Mutating a minibinder at the surface of an acetyltransferase

The target is an acetyltransferase, or possibly one domain of it, an enzyme that transfers acetyl groups to other molecules. The site combines exposed loops with neighboring strands and helices, and offers both charged and nonpolar side chains.

The target sequence is MSANQPATPSANEPPGAPAVTRLSRYTTTDQDEILGSGEDPFGVAEAGLTWLPKEEHFGVRLDGRLVAHAGLLRLSVAVEGEKTEVMGVGGVAVAPGVRGRGLARLVLAAALDHARTQGPRHALLFCRPPLVPLYQRLGWHPLDTDVLVEQPGSRVVTMPLRTMVTPLHDDAHWPPGRVRLHSLPM

The starting binder, 69 residues long, is DYEERRREKLKEIVREVFRKRGEEPDPEKVTQIAYALARNFPSGSSREEIEKEIERLMEETFSHPAFFQ

Structure prediction before any mutation:
Amino acid sequence: MSANQPATPSANEPPGAPAVTRLSRYTTTDQDEILGSGEDPFGVAEAGLTWLPKEEHFGVRLDGRLVAHAGLLRLSVAVEGEKTEVMGVGGVAVAPGVRGRGLARLVLAAALDHARTQGPRHALLFCRPPLVPLYQRLGWHPLDTDVLVEQPGSRVVTMPLRTMVTPLHDDAHWPPGRVRLHSLPM
Amino acid sequence: DYEERRREKLKEIVREVFRKRGEEPDPEKVTQIAYALARNFPSGSSREEIEKEIERLMEETFSHPAFFQ
Repeated sequence: MSANQPATPSANEPPGAPAVTRLSRYTTTDQDEILGSGEDPFGVAEAGLTWLPKEEHFGVRLDGRLVAHAGLLRLSVAVEGEKTEVMGVGGVAVAPGVRGRGLARLVLAAALDHARTQGPRHALLFCRPPLVPLYQRLGWHPLDTDVLVEQPGSRVVTMPLRTMVTPLHDDAHWPPGRVRLHSLPM
Repeated sequence: DYEERRREKLKEIVREVFRKRGEEPDPEKVTQIAYALARNFPSGSSREEIEKEIERLMEETFSHPAFFQ
């Protein structure tokens, strides 16, 4: 019995691309299958923050092996005090041996197609500075303002990673100003 | 405050589930799970529902903002 369900194909999916499927869970074992045991070669764990899990997961398998993932978590944010919600995107990973084949675009497209049905008008992610150009090519835009996030112990800290957003609807416009996330980051 | 008190109560439940499974409670993991529970479960959820979610979250990965190599 398979725990995976097919994701709705993206309208931008190239012909002949591997299928993106919904995953019912995303464990440390699953992540290790993509990235290898215990590795964080981009230093994301070094941000020193406590993170939330994603609640919805999208994956690509090649020959039975999980090789790509993206996850979603709905978040409450405020921009200059104006409250709204965004779809947080995270856990974006592609196995080293199959990078450069468009799998990040494919898995993100499926995740964003789902996000478009959920109500929020933007998606949001955090990434290290060297990845900003890659996400810009995928239609994301970096924020140049401070982004504040919660941390345990009632602390509010400035997010040390770059924050990027993308509209989920053609008429969505990200407002200017400081962003406050009303939760731990993801 | 109410949210902080609620998270402290949830942490104790999380610790109990770790101990029932014979696992040592990692303070950071306990905190992460408690914060996830507080988001997803309104006050008044049954103890059984909370414990099942804790067991699920113990298996989930909490790392990795977006990255791609």

The binder initially meets the site through its second helix and C-terminal loop. All structures and effects on binding described here come from computational prediction, not from measurement. Each step applies several mutations to the baseline, the best binder so far, and is judged against it.

The first step, Ala36Leu+Arg39Trp+Pro65Ile+Phe67Met, is predicted to destabilize the complex severely. No reliable binding pose emerges. In the baseline, Ala36 rests against target Pro53, and Arg39 hydrogen-bonds to the backbone of target Arg74. Larger nonpolar groups may fit poorly here, although the mutations in the loop could also be responsible.

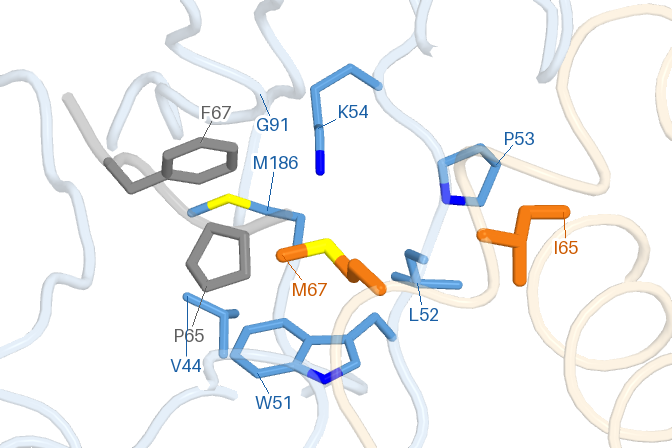
Phe67Met and Pro65Ile, overlaid on the baseline pose near target Trp51 and Gly91, with old side chains gray, new ones orange and target residues blue. Dashes in these pictures mark polar contacts in a single prediction; the text counts only contacts that most of the models share.

Glu28Lys+Gln32Leu+Ala36Lys+Gln69Asn is computed to be highly unfavorable. Again, the binder cannot be placed with confidence. Gln32 hydrogen-bonds to the backbone of target Trp51, which a leucine side chain cannot do, and lysine at 36 brings length and charge to a small nonpolar contact.

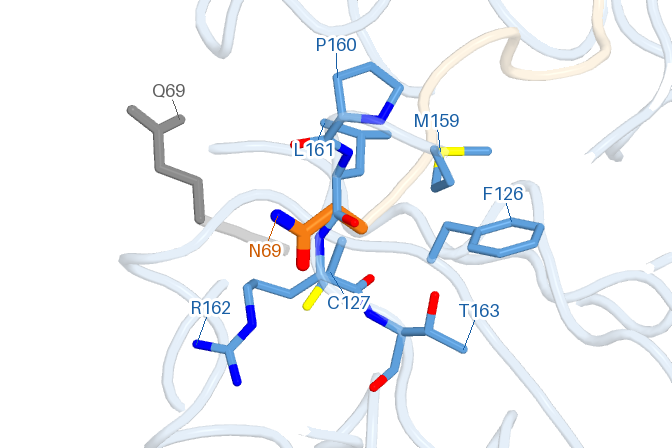
Gln69Asn, overlaid on the baseline pose near target Phe126, Cys127 and Leu161.

Glu28Lys+Asn40Arg+Thr61Pro+Ala66Arg is predicted to stabilize the complex, and becomes the baseline. Lys28 hydrogen-bonds to the backbone of target Leu49, which the glutamate only grazed. Pro61 gives up a backbone hydrogen bond to target Tyr26 but extends its packing to target Thr28 and Gln31. Arg66 leaves the alanine's place by target Val92 and Tyr135 for Leu35, Asp40 and Gly43, while Arg40 loses the asparagine's bond to target Glu55. The new contacts presumably outweigh the losses, but none can be credited alone.

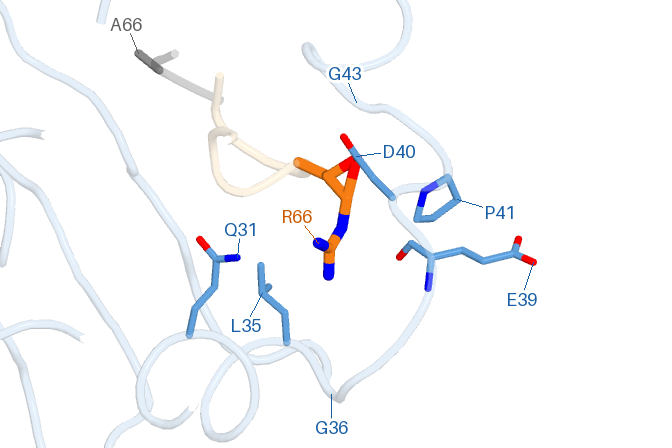
Ala66Arg beside target Leu35, Asp40 and Gly43, with the old binder overlaid on the new pose.

For Ala36Ile+Arg39Glu+Phe62Leu+His64Asn, the predicted effect is very harmful. There is no dependable pose to inspect. Glutamate at 39 would bring negative charge toward target Glu55, and leucine offers less surface than Phe62 to target Leu52 and Pro53.

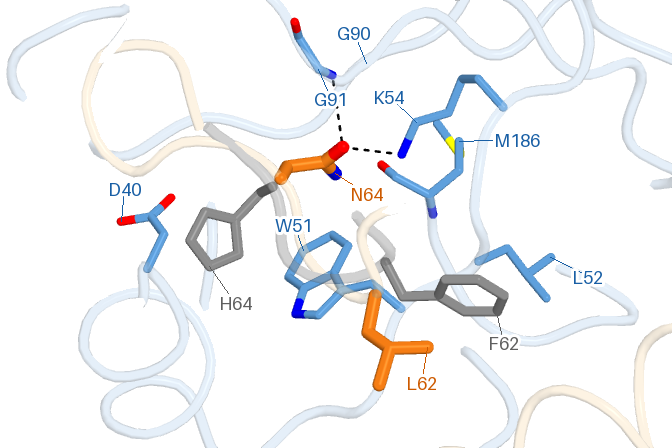
His64Asn and Phe62Leu with target Trp51, Leu52 and Lys54.

Glu4Asp+Ala36Ser+Arg39Pro+Arg56Ile is computed to be unfavorable. Ser36 still packs against target Pro53, but Pro39 abandons target Leu73 and Arg74. Proline lacks arginine's reach and tends to distort helices, making it a plausible cause. Asp4 and Ile56 replace residues that were only peripheral.

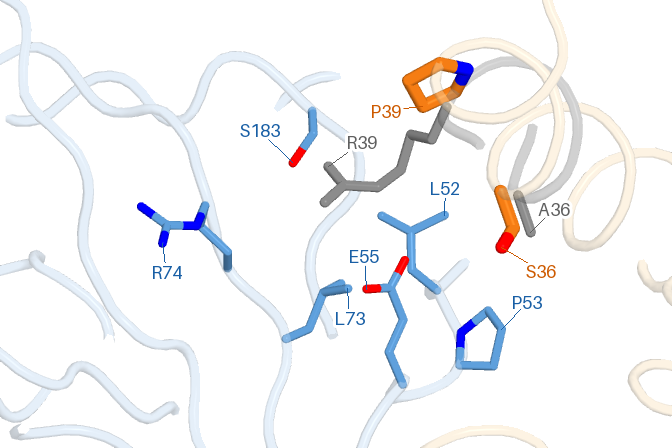
Arg39Pro and Ala36Ser with target Pro53, Leu73 and Arg74.

The next step, Glu59Arg+Glu60Gln+Arg66Glu, is predicted to be harmless but no improvement, so the baseline stands. Position 59 exchanges a salt bridge with target Arg25 for an encounter between like charges. Glu66, meanwhile, moves away from target Asp40 and forms a salt bridge with target Arg128. These effects may cancel, and the loop appears able to find a partner for either charge at 66.

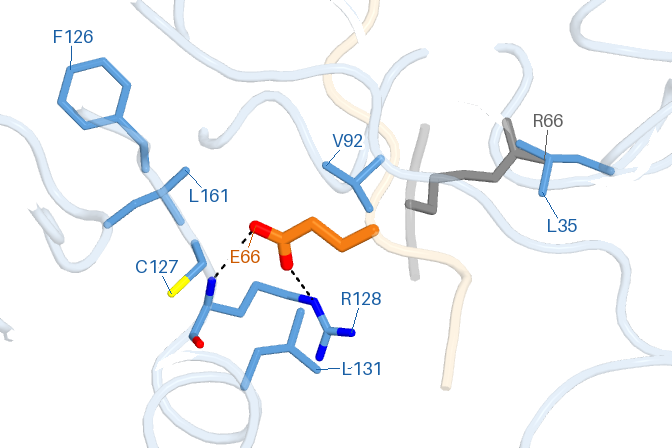
Arg66Glu with target Cys127, Arg128 and Leu131.

Arg39Ser+Glu59Ile+Phe62Tyr is predicted to destabilize the complex. Ser39 makes no lasting contact, and Ile59 keeps its packing on target Thr27 but cannot pair with target Arg25. Tyr62 loses the phenylalanine's hold on target Leu52 and Pro53, perhaps because its hydroxyl suits that nonpolar patch poorly.

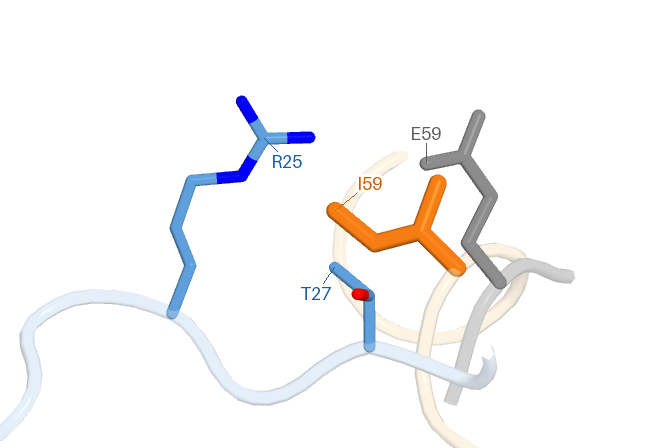
Glu59Ile with target Arg25 and Thr27.

With Glu60Leu+Phe62Ala+Arg66Lys, the computed result is unfavorable. The binder shifts, and Ala62 has no stable partner on the target. Leu60 now packs against target Pro53 and Lys66 stays near target Asp40, but this apparently does not make up for the missing ring and the other packing lost in the move.

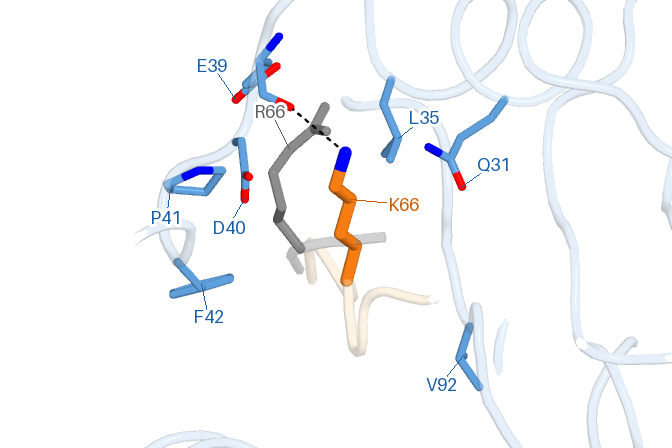
Arg66Lys with target Leu35, Asp40 and Val92.

Lys28Ser+Glu60Ser+His64Phe+Phe68Val is computed to be roughly neutral, and is not retained. Ser28 loses the bond to target Leu49. Phe64 trades the histidine's contacts with target Val44 and Ala45 for packing on target Trp51, Phe126 and Leu161, a natural setting for an aromatic ring. Val68 keeps nonpolar partners in target Val92, Leu131 and Tyr135. The new packing may offset what is lost.

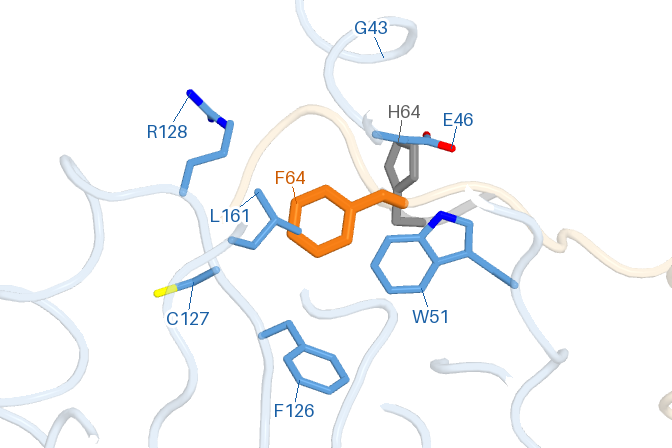
His64Phe with target Trp51, Phe126 and Leu161.

Ser63Gly+Phe67Gly+Gln69Asn is predicted to be helpful, and this variant takes over as the baseline. Where Ser63 only brushed target Gln31, the Gly63 backbone hydrogen-bonds to target Lys54. Gly67 surrenders packing on target Arg99 for a backbone bond to target Arg128. Asn69 keeps the glutamine's bond to the backbone of target Gly91, adds another to that of Val92, and engages target Arg128 through its own backbone. Glycine's conformational freedom may let the loop settle into these bonds.

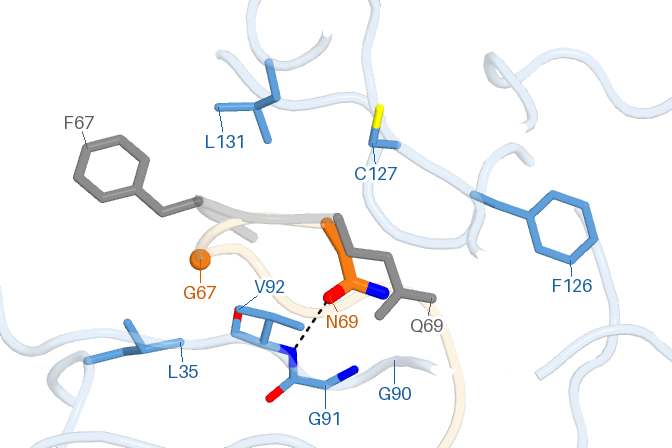
Gln69Asn and Phe67Gly with target Gly91, Val92 and Phe126.

A large destabilization is predicted for Thr31Ser+Arg56Trp+Glu60Ser+Phe68His. In the baseline, Phe68 lies among target Val92, Ala93, Val94, Leu131 and Leu134, whereas the more polar His68 finds no persistent contact. Ser31 also loosens the threonine's packing against target Pro152. Vacating the hydrophobic pocket is a likely contributor, even though Trp56 removes a like charge from beside target Arg25.

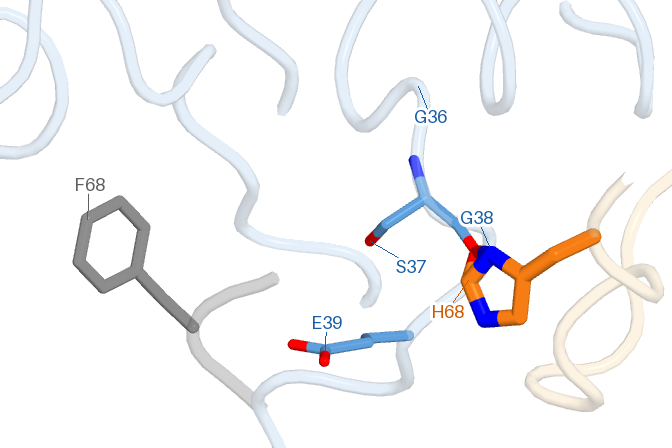
Phe68His near target Gly36 to Glu39, with the old binder overlaid on the new pose.

Ser45Thr+Glu60Gly+Phe68Leu is predicted to be harmful. Leu68 preserves its backbone hydrogen bonds but packs only against target Val92 and Leu134. Elsewhere, Arg39 loses the salt bridge it makes with target Glu55 in the baseline, and Phe62 lets go of target Leu52. A new backbone bond from Gly60 to target Thr28 seems insufficient compensation. Position 45 stays clear of the interface.

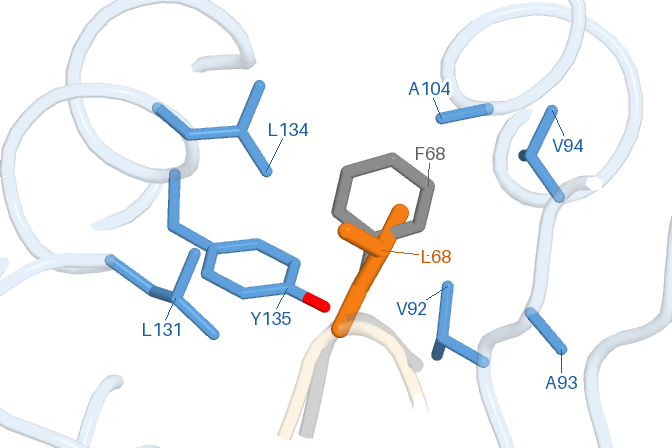
Phe68Leu with target Val92, Leu131 and Leu134.

Arg56Tyr+Pro65His+Phe68Leu+Asn69Asp leaves predicted stability about unchanged, and the baseline is kept. Here Leu68 contacts most of the pocket, so leucine appears tolerable in some surroundings. Asp69 replaces the bonds to target Gly91 and Val92 with a salt bridge to target Arg128 and a backbone bond to target Arg99. Tyr56 packs on target Arg25 without repulsion, while His65 loses the proline's packing on target Gly91.

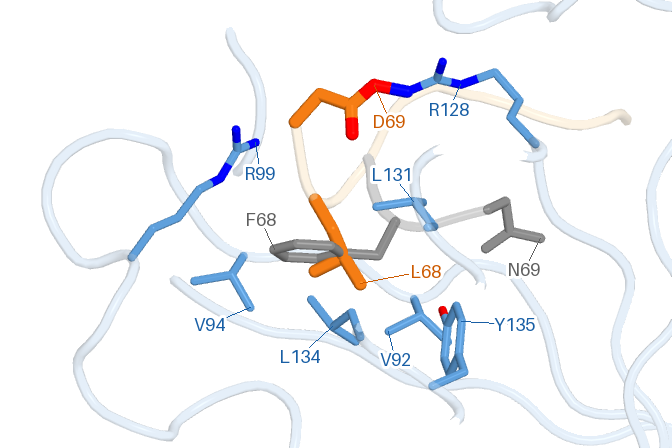
Phe68Leu and Asn69Asp with target Val92, Arg99, Arg128 and Leu134.

Gln32Leu+Arg56Glu+Pro61Gln+Arg66Leu is computed to be strongly unfavorable. Leu32 still packs on target Thr50 but forfeits the hydrogen bond to target Trp51. Gln61 loses touch with target Thr27, and Leu66 gives up the arginine's contacts with target Gly36 and Asp40. Glu56, although opposite in charge to target Arg25, forms no salt bridge. The losses are too widespread to assign to one mutation.

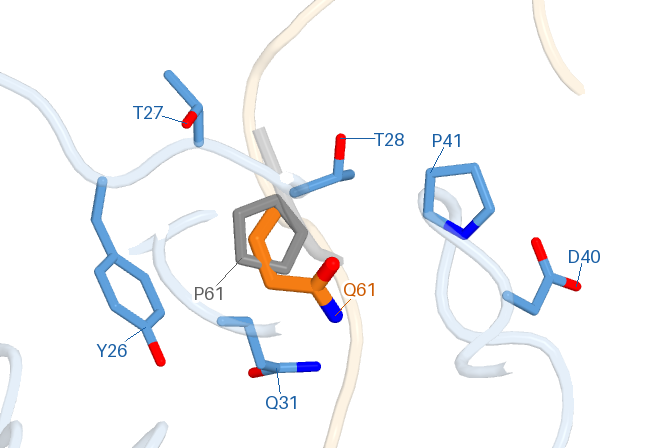
Pro61Gln with target Tyr26, Thr27, Thr28 and Gln31.

Lys28Gly+Ala36Gly+Pro61Tyr+Phe62Trp is predicted to destabilize the complex greatly. Gly28 loses the lysine's bond to target Leu49 and its salt bridge with target Glu46, and Gly36 no longer packs on target Pro53. Both glycines may also weaken the helix. Trp62 retains the phenylalanine's partners, and Tyr61 gains hydrogen bonds while losing target Thr27, so their roles are less clear.

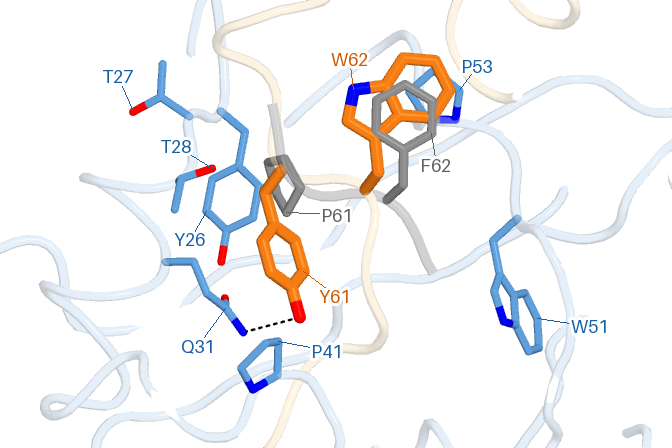
Pro61Tyr and Phe62Trp with target Tyr26, Gln31 and Pro53.

The combination Pro61Asn+His64Tyr+Pro65Arg+Phe68Leu is computed to be unfavorable. Tyr64 leaves target Trp51 and Leu161, against which His64 packs in this baseline, and Leu68 retains only target Val92. Arg65 gains a salt bridge with target Asp32 and Asn61 gains hydrogen bonds, yet these seem not to repay the lost packing. Removing both prolines may also loosen the loop.

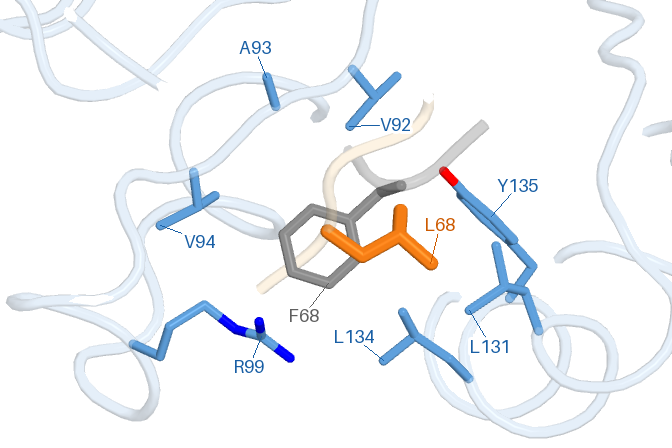
Phe68Leu with target Val92, Val94 and Leu134.

Glu60Arg+Pro61Ser+Arg66Pro+Asn69Gln is predicted to be very harmful. The binder is displaced, Pro66 loses the arginine's contacts with target Gly36 and Asp40, and Gln69 makes none of the asparagine's hydrogen bonds. Ser61 bonds to target Tyr26 and Gln31, while Arg60 remains peripheral. Proline at 66 may restrict the path that the end of the loop can follow.

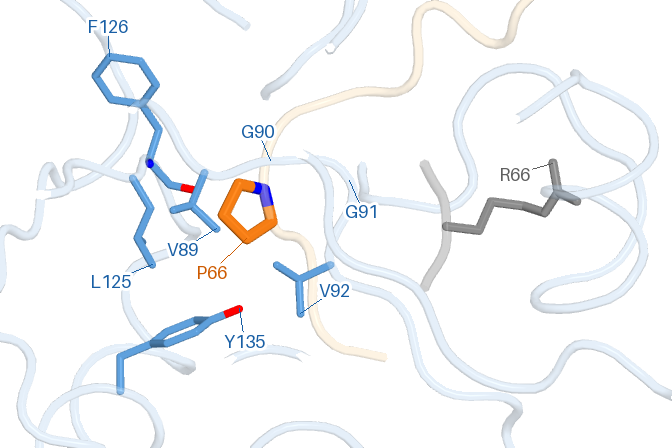
Arg66Pro near target Val92, Phe126 and Tyr135, with the old binder overlaid on the new pose.

For Ala36Glu+Arg39Phe+Gly67Pro+Phe68Glu, the computed outcome is highly unfavorable. No credible pose is found. Glutamate would place charge against target Pro53 and in the hydrophobic pocket, Phe39 cannot pair with target Glu55, and Pro67 removes glycine's flexibility. Any of these could contribute.

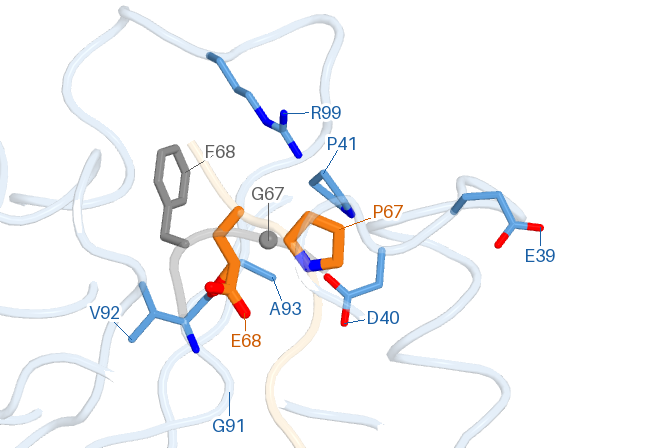
Phe68Glu and Gly67Pro with target Asp40, Val92 and Arg99.

The best design overall carries Glu28Lys+Asn40Arg+Thr61Pro+Ser63Gly+Ala66Arg+Phe67Gly+Gln69Asn. It is predicted to form a far more stable complex than the starting binder, with a confidently modelled interface.

Its sequence is DYEERRREKLKEIVREVFRKRGEEPDPKKVTQIAYALARRFPSGSSREEIEKEIERLMEEPFGHPRGFN

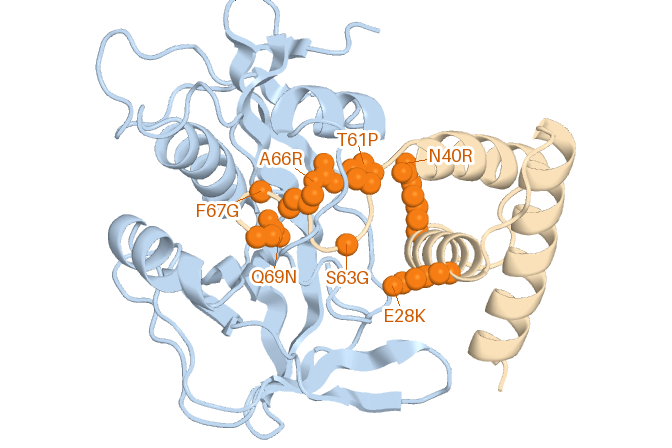
The final complex, with the target pale blue, the binder pale orange and side chains that differ from the start as orange spheres.

Because mutations always come in groups, preferences at single positions remain inferences. On the binder's second helix, the predictions favor glutamine at 32 to bond with the backbone of target Trp51, alanine at 36 against target Pro53, and arginine at 39 to reach target Glu55 and Arg74. Every variant altering one of these fares worse. Thr31 and the untested Tyr35 pack on target Pro152, while Lys28 adds polar contacts that appear less essential.

In the binder's loop, the predictions favor proline at 61 against target Tyr26 to Thr28, phenylalanine at 62 on target Leu52 and Pro53, and a hydrophobic residue at 68, preferably phenylalanine, in the pocket around target Val92 and Leu134. Glycines at 63 and 67 with asparagine at 69 together support backbone hydrogen bonding, and position 66 can accommodate either charge. The changes to avoid are bulk or charge at 36, loss of arginine at 39, polar groups at 62 or 68, and glycine or proline in the contacting helix.